The target is the addiction module antidote protein of the HigA family, from Gammaproteobacteria.

Target sequence: MNRMHNPPHPGELIKETMETLNLSARALAKALDVAPSTVQRLISGKSDISPEMAIRLSIVIGSSEQVWMGMQDAYDLWQARQSIDVSKLRKLDFA

Starting antibody Fv, numbered sequentially along each chain: VH: QITLKESGPTLVKPTQTLTLTCTFSGFSLDTFLTFVSWIRQPPGKALEWLALIPNTGSNENNPSLKSRLTVTKDTSKNQVVLTMTNMDPVDTATYYCARESIRGGLDYWGQGTLVTVSS VL: DIQMTQSPSSLSTSVGDRVTITCRASQGINKYLAWYQQKPGKAPKLLIYEASKLQSGVASRFSGSGSGTDFTFTISSLQPEDVATYFCQQDVDDPLTFGQGTKLEIK

Predicted structure:
């Protein structure tokens, strides 16, 4: 029962980290070896963290690949729960 | 204190290759997120960014100059070298090297060197 | 490439006056814009980064604002030593691009 309620997009943590370190999007893009537009899309929530990006973030910013992917998964699950109708779903009986 | 200085020829003939060296002190290219860029300014005109070499990965060149530019570095000598092939009179400009700030903008500049391309 | 358009191209005003220079980007650059001062025969000097943040050692009479495509640079009270050309620069995409500059003179 420890799922997150309305988790922020992981790009918000990246943006917050940039602010804390006084790091420009251009500088972060060069550190991650990606285009600046890729960083802009991440911090604005217009793109998701891919496994490749999670690896890059874990090396450059820190934490772990699993933490970055976990944040993306938590966000995605919350968004999906807002749009899916579960009222017709019932657990299978395995007895 | 952080300083940068451009050195190289001030007169180049058309079609020749220009080689400029940026020598800097007070910082190292081995430091995380440290970049030196090359910029030029034709007399009375806007600044034009040319290239940089990141501390990792390939150098980045202005696509308007295509394959004319090569940037190399010698971290042990605190130097970055710009090579520009097939010079033309339109390439007459003051050439600068500058350090790119991790916070944004180019925070330290060399004094510049005027390169005249003329027969 | 992102084009940067400055206005006005030149400006003549009096010591103590408020100076306003604008810069427009051809596409959104968020707040990733720098302002420079360049005196004749000298290299540019960084004044403002991230649209509004003052570079260390720069006088507080200089300020900047804006985001997206429209940006403003302000000198609150013009001083004699502020005679120079001022440039904006987008700090988002390669190639980095600069405005054509605004030449500031004192009457």
């Amino acid at each position: 029962m420890n799922r997150m309620h309305n988790p922020p997009h992981p790009g918000e943590l990246i943006k917050e980290t940039m602010e804390t370190l006084n790091l420009s999007a251009r500088a972060l893009a060069k550190a991650l070896d990606v285009a600046p537009s890729t960083v802009q899309r991440l911090i604005s929530g217009k793109s998701d963290i891919s496994p490749e990006m999670a690896i890059r973030l874990s090396i450059v910013i820190g934490s772990s690949e699993q933490v970055w992917m976990g944040m993306q998964d938590a966000y995605d699950l919350w968004q999906a729960r807002q749009s899916i109708d579960v009222s017709k779903l019932r657990k299978l009986d395995f007895a | 204190q952080i300083t940068l200085k451009e050195s190289g020829p001030t007169l180049v003939k058309p079609t020749q290759t220009l080689t400029l060296t940026c020598t800097f002190s007070g910082f190292s290219l081995d430091t995380f997120l440290t970049f030196v860029s090359w910029i030029r300014q034709p007399p009375g005109k806007a600044l034009e960014w040319l290239a940089l070499i990141p501390n990792t990965g390939s150098n980045e060149n202005n696509p308007s100059l295509k394959s004319r530019l090569t940037v190399t570095k010698d971290t042990s000598k605190n130097q970055v070298v710009l090579t520009m092939t097939n010079m033309d009179p339109v390439d007459t400009a003051t050439y600068y090297c500058a350090r790119e700030s991790i916070r944004g903008g180019l925070d330290y500049w060399g004094q510049g060197t005027l390169v005249t391309v003329s027969s | 490439d992102i084009q940067m358009t400055q206005s006005p191209s030149s400006l003549s005003t009096s010591v103590g006056d408020r100076v306003t220079i604008t810069c427009r980007a051809s596409q959104g650059i968020n707040k990733y814009l720098a302002w420079y001062q360049q005196k004749p025969g000298k290299a540019p000097k960084l004044l403002i980064y991230e649209a509004s943040k003052l570079q260390s050692g720069v006088a507080s009479r200089f300020s900047g604002s804006g985001s997206g495509t429209d940006f403003t640079f302000t000198i609150s009270s013009l001083q004699p030593e502020d005679v120079a050309t001022y440039f904006c620069q987008q700090d988002v995409d390669d190639p980095l691009t600069f405005g054509q500059g605004t030449k500031l003179e004192i009457k």

Every structure here is modeled, and every verdict on binding is a prediction drawn from the modeled interface, not a measurement.

The first step combines heavy-chain F35K with light-chain D93W and D94E. In the starting design, our initial baseline, heavy-chain Phe35 rests against target Lys30, light-chain Asp93 grazes target Arg26, Pro36 and Ser37, and light-chain Asp94 forms salt bridges with Arg26 and Lys30. Predicted affinity falls sharply, so the baseline stays. The variant has no reliable bound pose from which to read contacts, though a new lysine beside the target's Lys30 may cause charge repulsion.

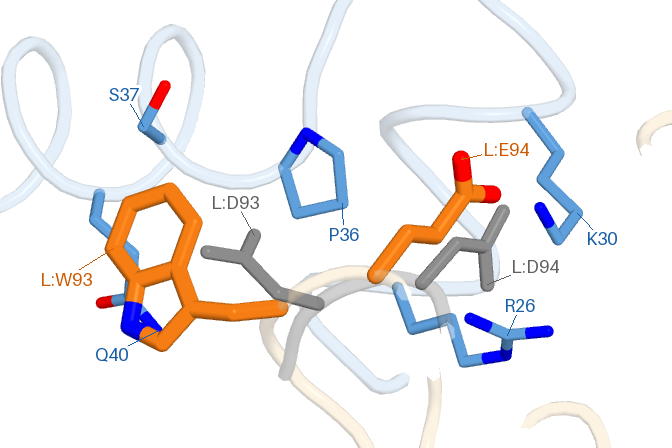
Light-chain D94E and D93W, laid onto the baseline pose, with old side chains gray, new ones orange, and target Arg26, Lys30, Pro36, Ser37 and Gln40 blue. In every panel, a dashed line is a polar contact in that particular model; the description keeps to bonds found in a majority of the models.

Next come heavy-chain L33M and light-chain D91K. The leucine packs against target Ala31, and the aspartate lightly touches target Arg26. This is a much poorer predicted binder, and it is dropped. Its placement on the target is uncertain. Reversing a negative charge near an arginine is the more obvious suspect, but the methionine may contribute.

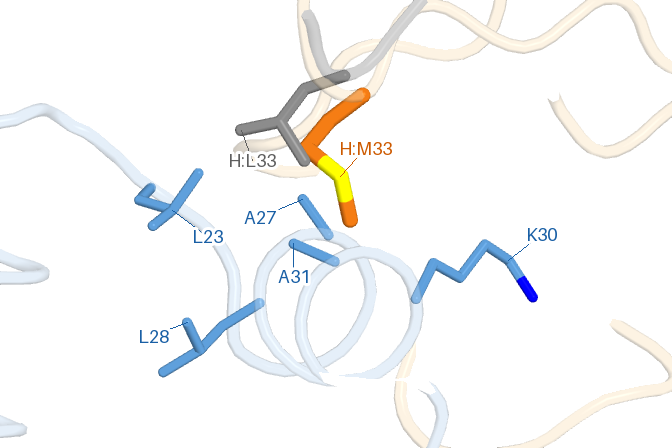
Heavy-chain L33M, overlaid on the baseline pose near target Leu23, Ala27, Leu28, Lys30 and Ala31.

Step three pairs light-chain D93W and L96E. Asp93 skims target Arg26, Pro36 and Ser37, while Leu96 lies against Arg26. Predicted affinity is lower, and neither substitution is kept. A glutamate might seem a natural partner for arginine, but no dependable pose emerges, so the contacts cannot explain the loss.

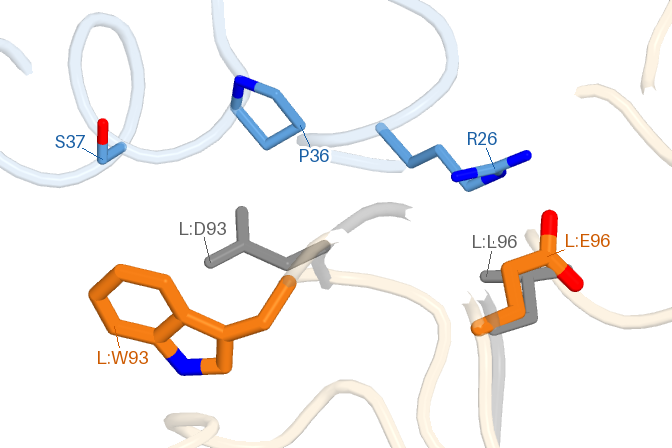
Light-chain D93W and L96E, superimposed on the baseline pose with target Arg26, Pro36 and Ser37.

Step four makes heavy-chain F35I and light-chain V92Y. The phenylalanine contacts target Lys30, and the valine brushes target Arg26, Pro36 and Gln40. Predicted affinity rises, and both substitutions enter the baseline. Heavy-chain Ile35 keeps the Lys30 contact, and light-chain Tyr92 packs against Gln40. Elsewhere, heavy-chain Ser58 gains a backbone hydrogen bond with target Asp33, while heavy-chain Glu60 loses its salt bridge to Lys30. The tyrosine ring plausibly covers surface that valine is too short to cover, although either substitution could account for the gain.

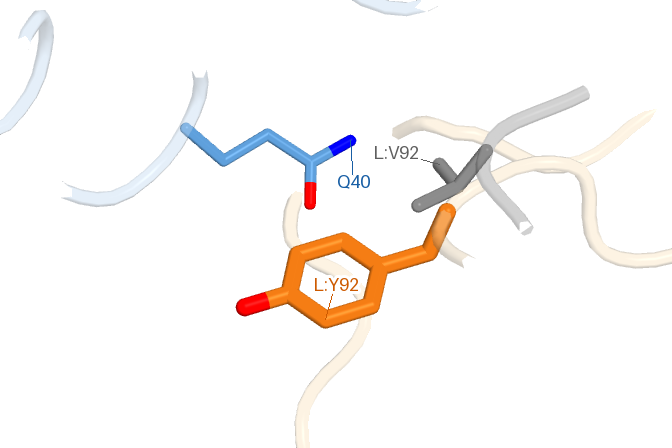
Light-chain V92Y beside target Gln40.

Step five introduces heavy-chain L52D with light-chain D93E and L96E. Heavy-chain Leu52 leans on target Lys30; light-chain Asp93 grazes target Pro36 and Ser37, and light-chain Leu96 meets target Arg26. The variant is inferior by the score and is set aside. Yet the new Asp52 forms salt bridges with Arg26 and Lys30, the new Glu96 both packs and pairs with Arg26, and Glu93 just reaches Pro36. These contacts do not explain the result. One possibility is that stripping water from the added carboxylates costs more than their salt bridges repay.

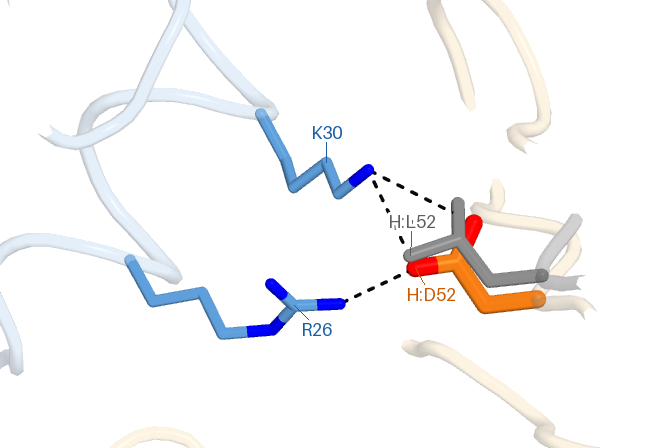
Heavy-chain L52D with target Arg26 and Lys30.

Heavy-chain E60D and light-chain D91L follow. In this baseline the glutamate makes only glancing contact with target Lys30, as the aspartate does with target Arg26. Predicted affinity is far lower, leaving the baseline unchanged. The complex cannot be modeled with confidence. Shortening one acid and removing the other may weaken attraction to these basic residues, since charges interact even without close packing.

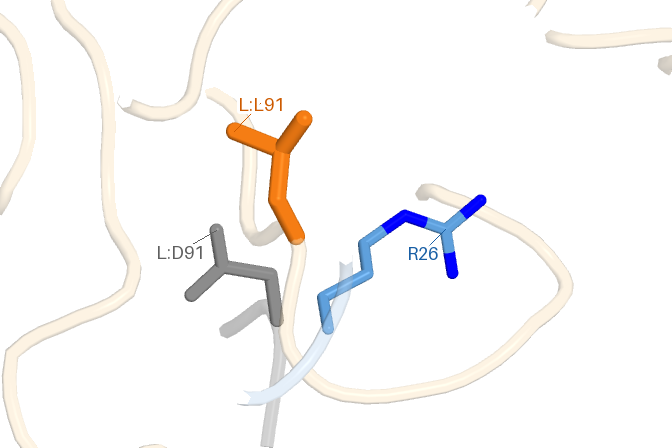
Light-chain D91L next to target Arg26.

Step seven tries heavy-chain L33V and light-chain D94W. The leucine now touches target Leu23 and Ala31, and the aspartate pairs with target Arg26 and Lys30. The result is a far poorer predicted binder and is discarded. There is no trustworthy pose, but tryptophan cannot make the aspartate's salt bridges, and valine has less reach than leucine. Either could underlie the loss.

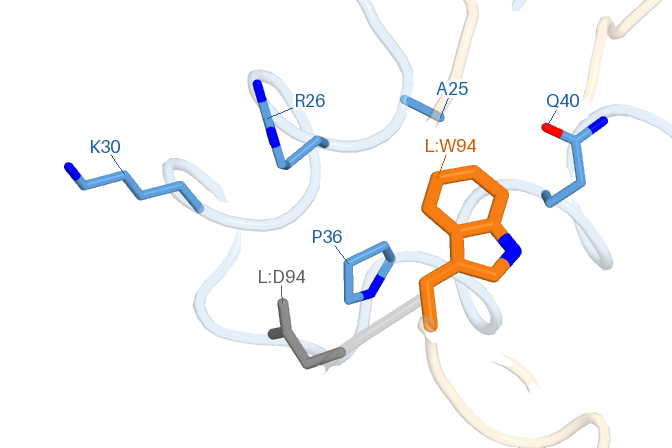
Light-chain D94W among target Ala25, Arg26, Lys30, Pro36 and Gln40.

In step eight, heavy-chain L52R replaces a leucine lying against target Lys30, and light-chain Y92N replaces the tyrosine on target Gln40. Predicted affinity falls steeply, and the baseline holds. The binding geometry is unresolved. Arginine may repel Lys30, while the small asparagine probably gives up the packing that the ring supplies.

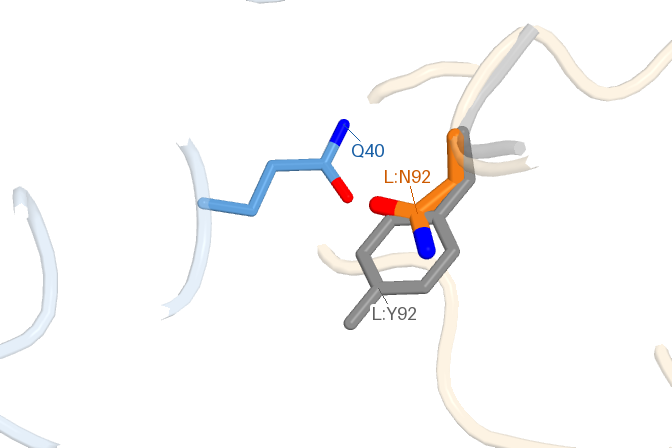
Light-chain Y92N, laid onto the baseline pose by target Gln40.

Step nine makes light-chain Y32D and D94P. Tyr32 sits against target Ala25 and Gln40, and Asp94 bridges target Arg26 and Lys30. This pair is far inferior by the score and is not retained. No convincing pose is found. Proline removes the bridging charge and restricts the loop backbone, making it a likely culprit, though its effect cannot be separated from that of Y32D.

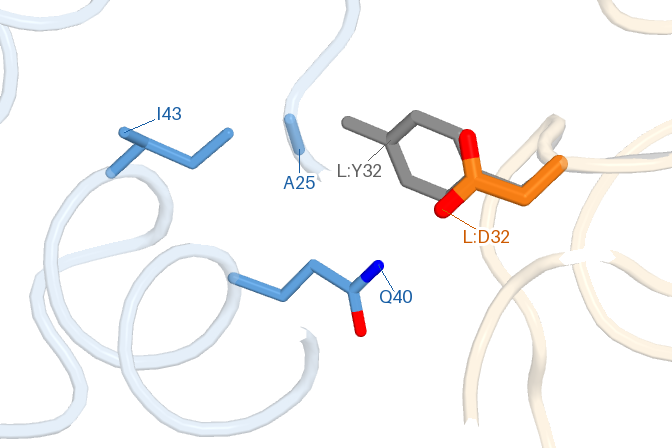
Light-chain Y32D, overlaid on the baseline pose with target Ala25, Gln40 and Ile43.

Step ten couples heavy-chain I102Y with light-chain L96G. The isoleucine packs against target Leu23 and hydrogen-bonds through its backbone to target Ser24; the leucine supports target Arg26. Predicted affinity is much lower, so both original residues stay. The variant has no reliable placement. Glycine would remove the side chain next to Arg26, and tyrosine may fit poorly where isoleucine sits.

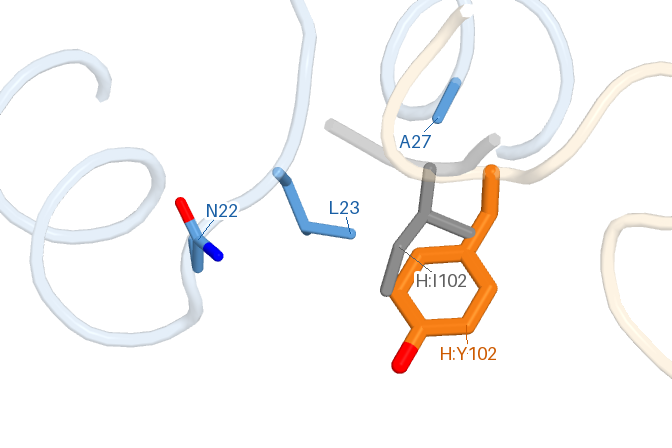
Heavy-chain I102Y near target Asn22, Leu23 and Ala27.

Step eleven brings heavy-chain N55W and light-chain Y32E. The asparagine has no consistent target contact, while the tyrosine rests on target Ala25 and Gln40. The variant is a better predicted binder and becomes the baseline. Heavy-chain Trp55 lies against target Lys30 and Ala31, and light-chain Glu32 touches and hydrogen-bonds to Gln40. Heavy-chain Glu60 regains its Lys30 salt bridge, light-chain Asn30 hydrogen-bonds to Gln40, and light-chain Asp91 settles against target Arg26, though the bond from heavy-chain Ser58 to target Asp33 disappears. The gain may come from the broad indole covering more nonpolar surface, from a polar partner for the Gln40 amide, or from both.

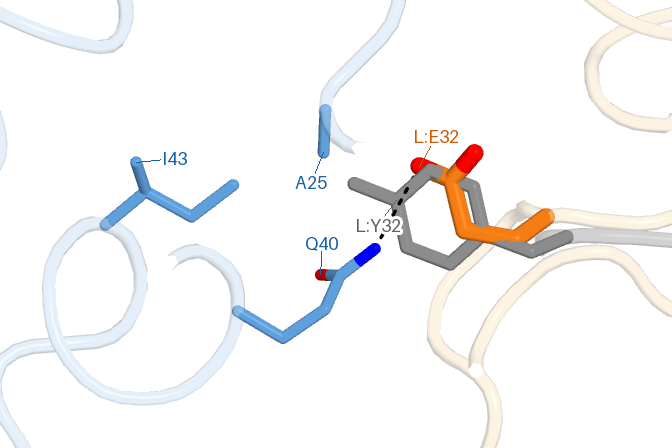
Light-chain Y32E with target Ala25, Gln40 and Ile43.

Step twelve combines heavy-chain S58K and R103Q with light-chain N30S. The serine now lacks a steady partner, the arginine packs against target Asn22, and the asparagine hydrogen-bonds to target Gln40. Predicted affinity is higher, and all three substitutions are carried forward. Heavy-chain Lys58 forms a salt bridge with target Asp33, and heavy-chain Gln103 adds a hydrogen bond to its Asn22 packing. Light-chain Ser30 only grazes Gln40. The new charge pair and amide pairing plausibly outweigh the lost bond, though their separate shares are unknown.

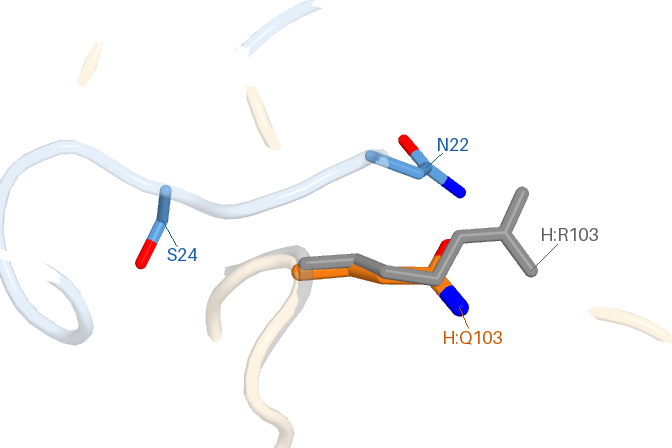
Heavy-chain R103Q beside target Asn22 and Ser24.

Light-chain D93F and D94E make up step thirteen. Asp93 brushes target Pro36 and Ser37, and Asp94 pairs with target Arg26 and Lys30. Predicted affinity falls, and the baseline stands. The phenylalanine finds no lasting contact, while the glutamate preserves the salt bridges. However, heavy-chain Lys58 loses its bridge to target Asp33, and light-chain Leu96 no longer packs against Arg26. The longer acid may hold its partners at the price of shifting the interface.

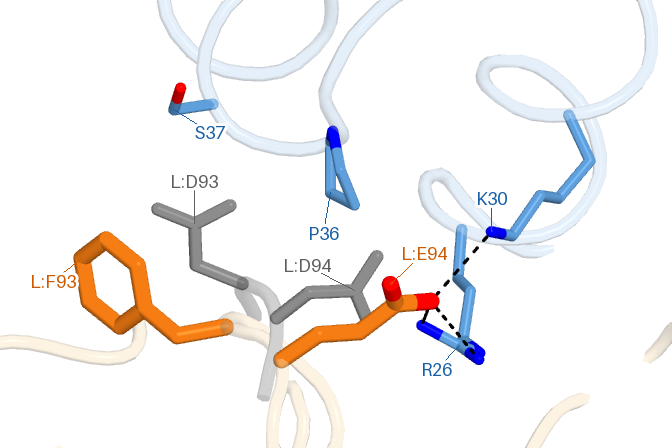
Light-chain D94E and D93F with target Arg26, Lys30, Pro36 and Ser37.

Step fourteen makes heavy-chain W55Y with light-chain D91K and L96V. The tryptophan covers target Lys30 and Ala31, and both light-chain residues press against target Arg26. The variant is far inferior by the score and is dropped. The tyrosine has no steady contact, the valine scarcely reaches Arg26, and the lysine lies against that like-charged residue. Heavy-chain Phe32 and Ile102 also lose packing, and heavy-chain Gln103 loses its hydrogen bond. Repulsion and smaller side chains probably act together; the repulsion would also fit step two.

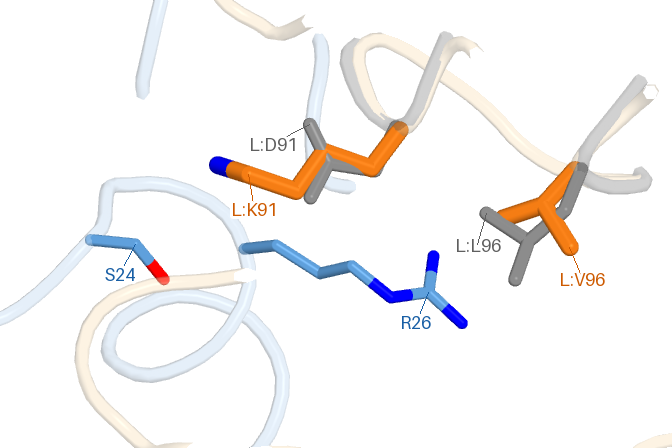
Light-chain D91K and L96V near target Ser24 and Arg26.

Step fifteen restores starting residues through heavy-chain K58S and Q103R and light-chain E32Y. The lysine pairs with target Asp33, the glutamine hydrogen-bonds to target Asn22, and the glutamate does so to target Gln40. Predicted affinity is far lower, so the reversions are rejected. The serine has no stable partner, and the arginine and tyrosine offer packing without those hydrogen bonds. Light-chain Asp91 also loses its packing against target Arg26. This suggests that the polar contacts matter as a group.

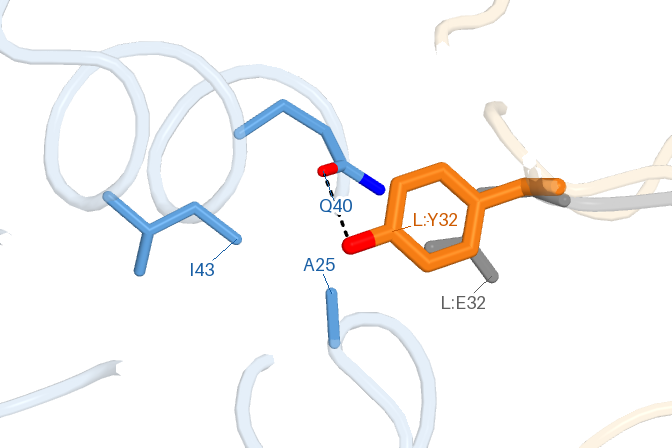
Light-chain E32Y alongside target Ala25, Gln40 and Ile43.

Step sixteen tries heavy-chain I102W and light-chain S30Q. The isoleucine contacts target Leu23 and makes backbone hydrogen bonds with target Ser24, while the serine skims target Gln40. This gives a much poorer predicted binder, which is not kept. Tryptophan retains the Ser24 bonds but loses the Leu23 packing, and heavy-chain Leu33 loses its hold on target Ala31. The glutamine merely brushes target Gln40 and Ser44. Together with step ten, this hints that aromatic bulk suits heavy-chain position 102 poorly.

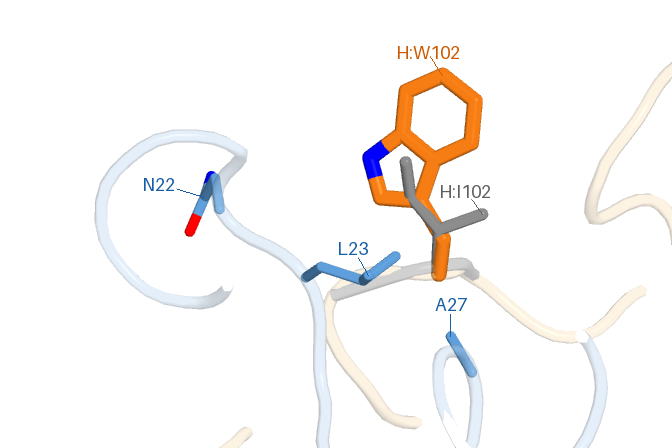
Heavy-chain I102W with target Asn22, Leu23 and Ala27.

In step seventeen, heavy-chain G104I alters a glycine that lightly touches target Ser24, and light-chain Y92K replaces the ring against target Gln40. Predicted affinity falls a long way, and the baseline is retained. With no dependable pose, the cause is uncertain. Isoleucine may crowd or strain the loop, and lysine lacks the tyrosine's flat packing face.

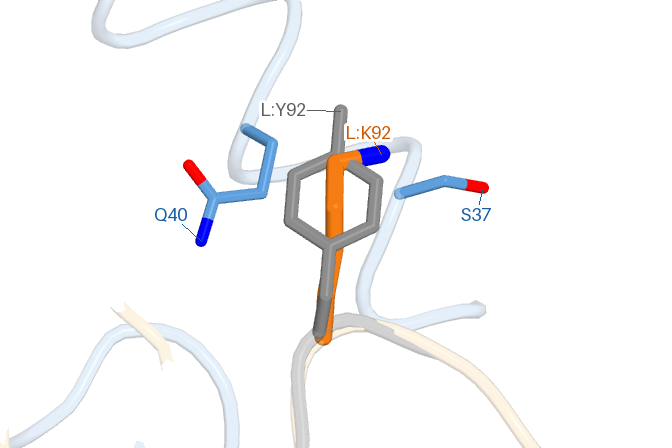
Light-chain Y92K, superimposed on the baseline pose near target Ser37 and Gln40.

Step eighteen makes the heavy-chain reversions I35F, W55N and K58S. The isoleucine meets target Lys30, the tryptophan covers target Lys30 and Ala31, and the lysine pairs with target Asp33. The variant is inferior by the score, so the baseline remains. Phenylalanine packs against target Ala27 and Lys30, asparagine has no steady contact, and serine makes a backbone hydrogen bond with Asp33. Heavy-chain Leu52 and light-chain Asp94 gain packing, while heavy-chain Phe32 loses it. The new contacts apparently do not make up for the missing indole and salt bridge.

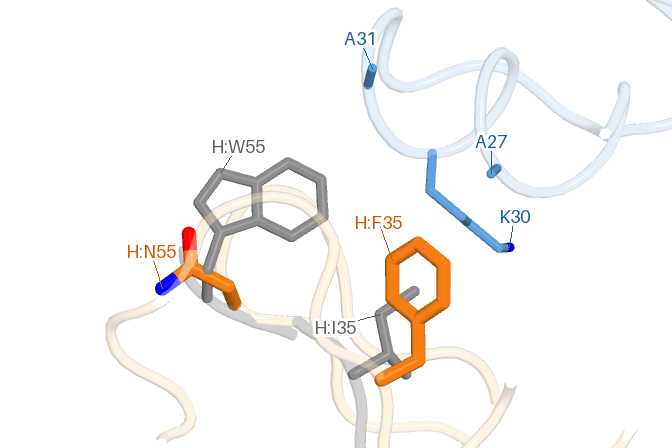
Heavy-chain I35F and W55N with target Ala27, Lys30 and Ala31.

The best design is the baseline from step twelve, carrying heavy-chain F35I, N55W, S58K and R103Q and light-chain N30S, Y32E and V92Y. Its predicted affinity is far higher than that of the starting design, and its interface is modeled with moderate confidence.

Final sequence: VH: QITLKESGPTLVKPTQTLTLTCTFSGFSLDTFLTIVSWIRQPPGKALEWLALIPWTGKNENNPSLKSRLTVTKDTSKNQVVLTMTNMDPVDTATYYCARESIQGGLDYWGQGTLVTVSS VL: DIQMTQSPSSLSTSVGDRVTITCRASQGISKELAWYQQKPGKAPKLLIYEASKLQSGVASRFSGSGSGTDFTFTISSLQPEDVATYFCQQDYDDPLTFGQGTKLEIK

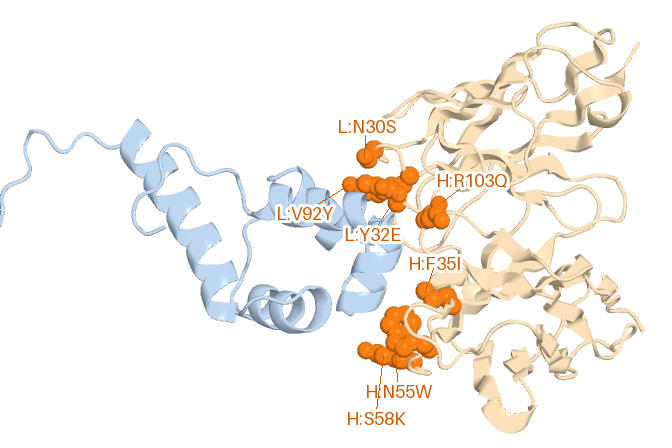
The whole final complex, with the target pale blue, the binder pale orange and side chains that differ from the start as orange spheres.

Against this target, the predictions favor a mix of acids and nonpolar packing around its Arg26 and Lys30. Light-chain Asp94 bridges both, heavy-chain Glu100 and light-chain Asp91 meet Arg26, and heavy-chain Glu60 pairs with Lys30. Light-chain Leu96 flanks the arginine, while heavy-chain Phe32, Leu33, Ile35 and Trp55 form a hydrophobic cover over target Lys30 and Ala31. Heavy-chain position 102 appears to suit a branched aliphatic residue that packs against target Leu23 while its backbone bonds to target Ser24.

Around this core, the predictions favor matched polar partners: heavy-chain Lys58 for target Asp33, heavy-chain Gln103 for target Asn22, and light-chain Glu32, together with the ring of light-chain Tyr92, for target Gln40. They disfavor positive charges near the target's Arg26 and Lys30, replacing light-chain Asp91 or Asp94, trading packing leucines for more acids, and aromatic rings at heavy-chain position 102. Because every step changes several residues, these preferences are inferred from combinations, and none is established for a substitution alone.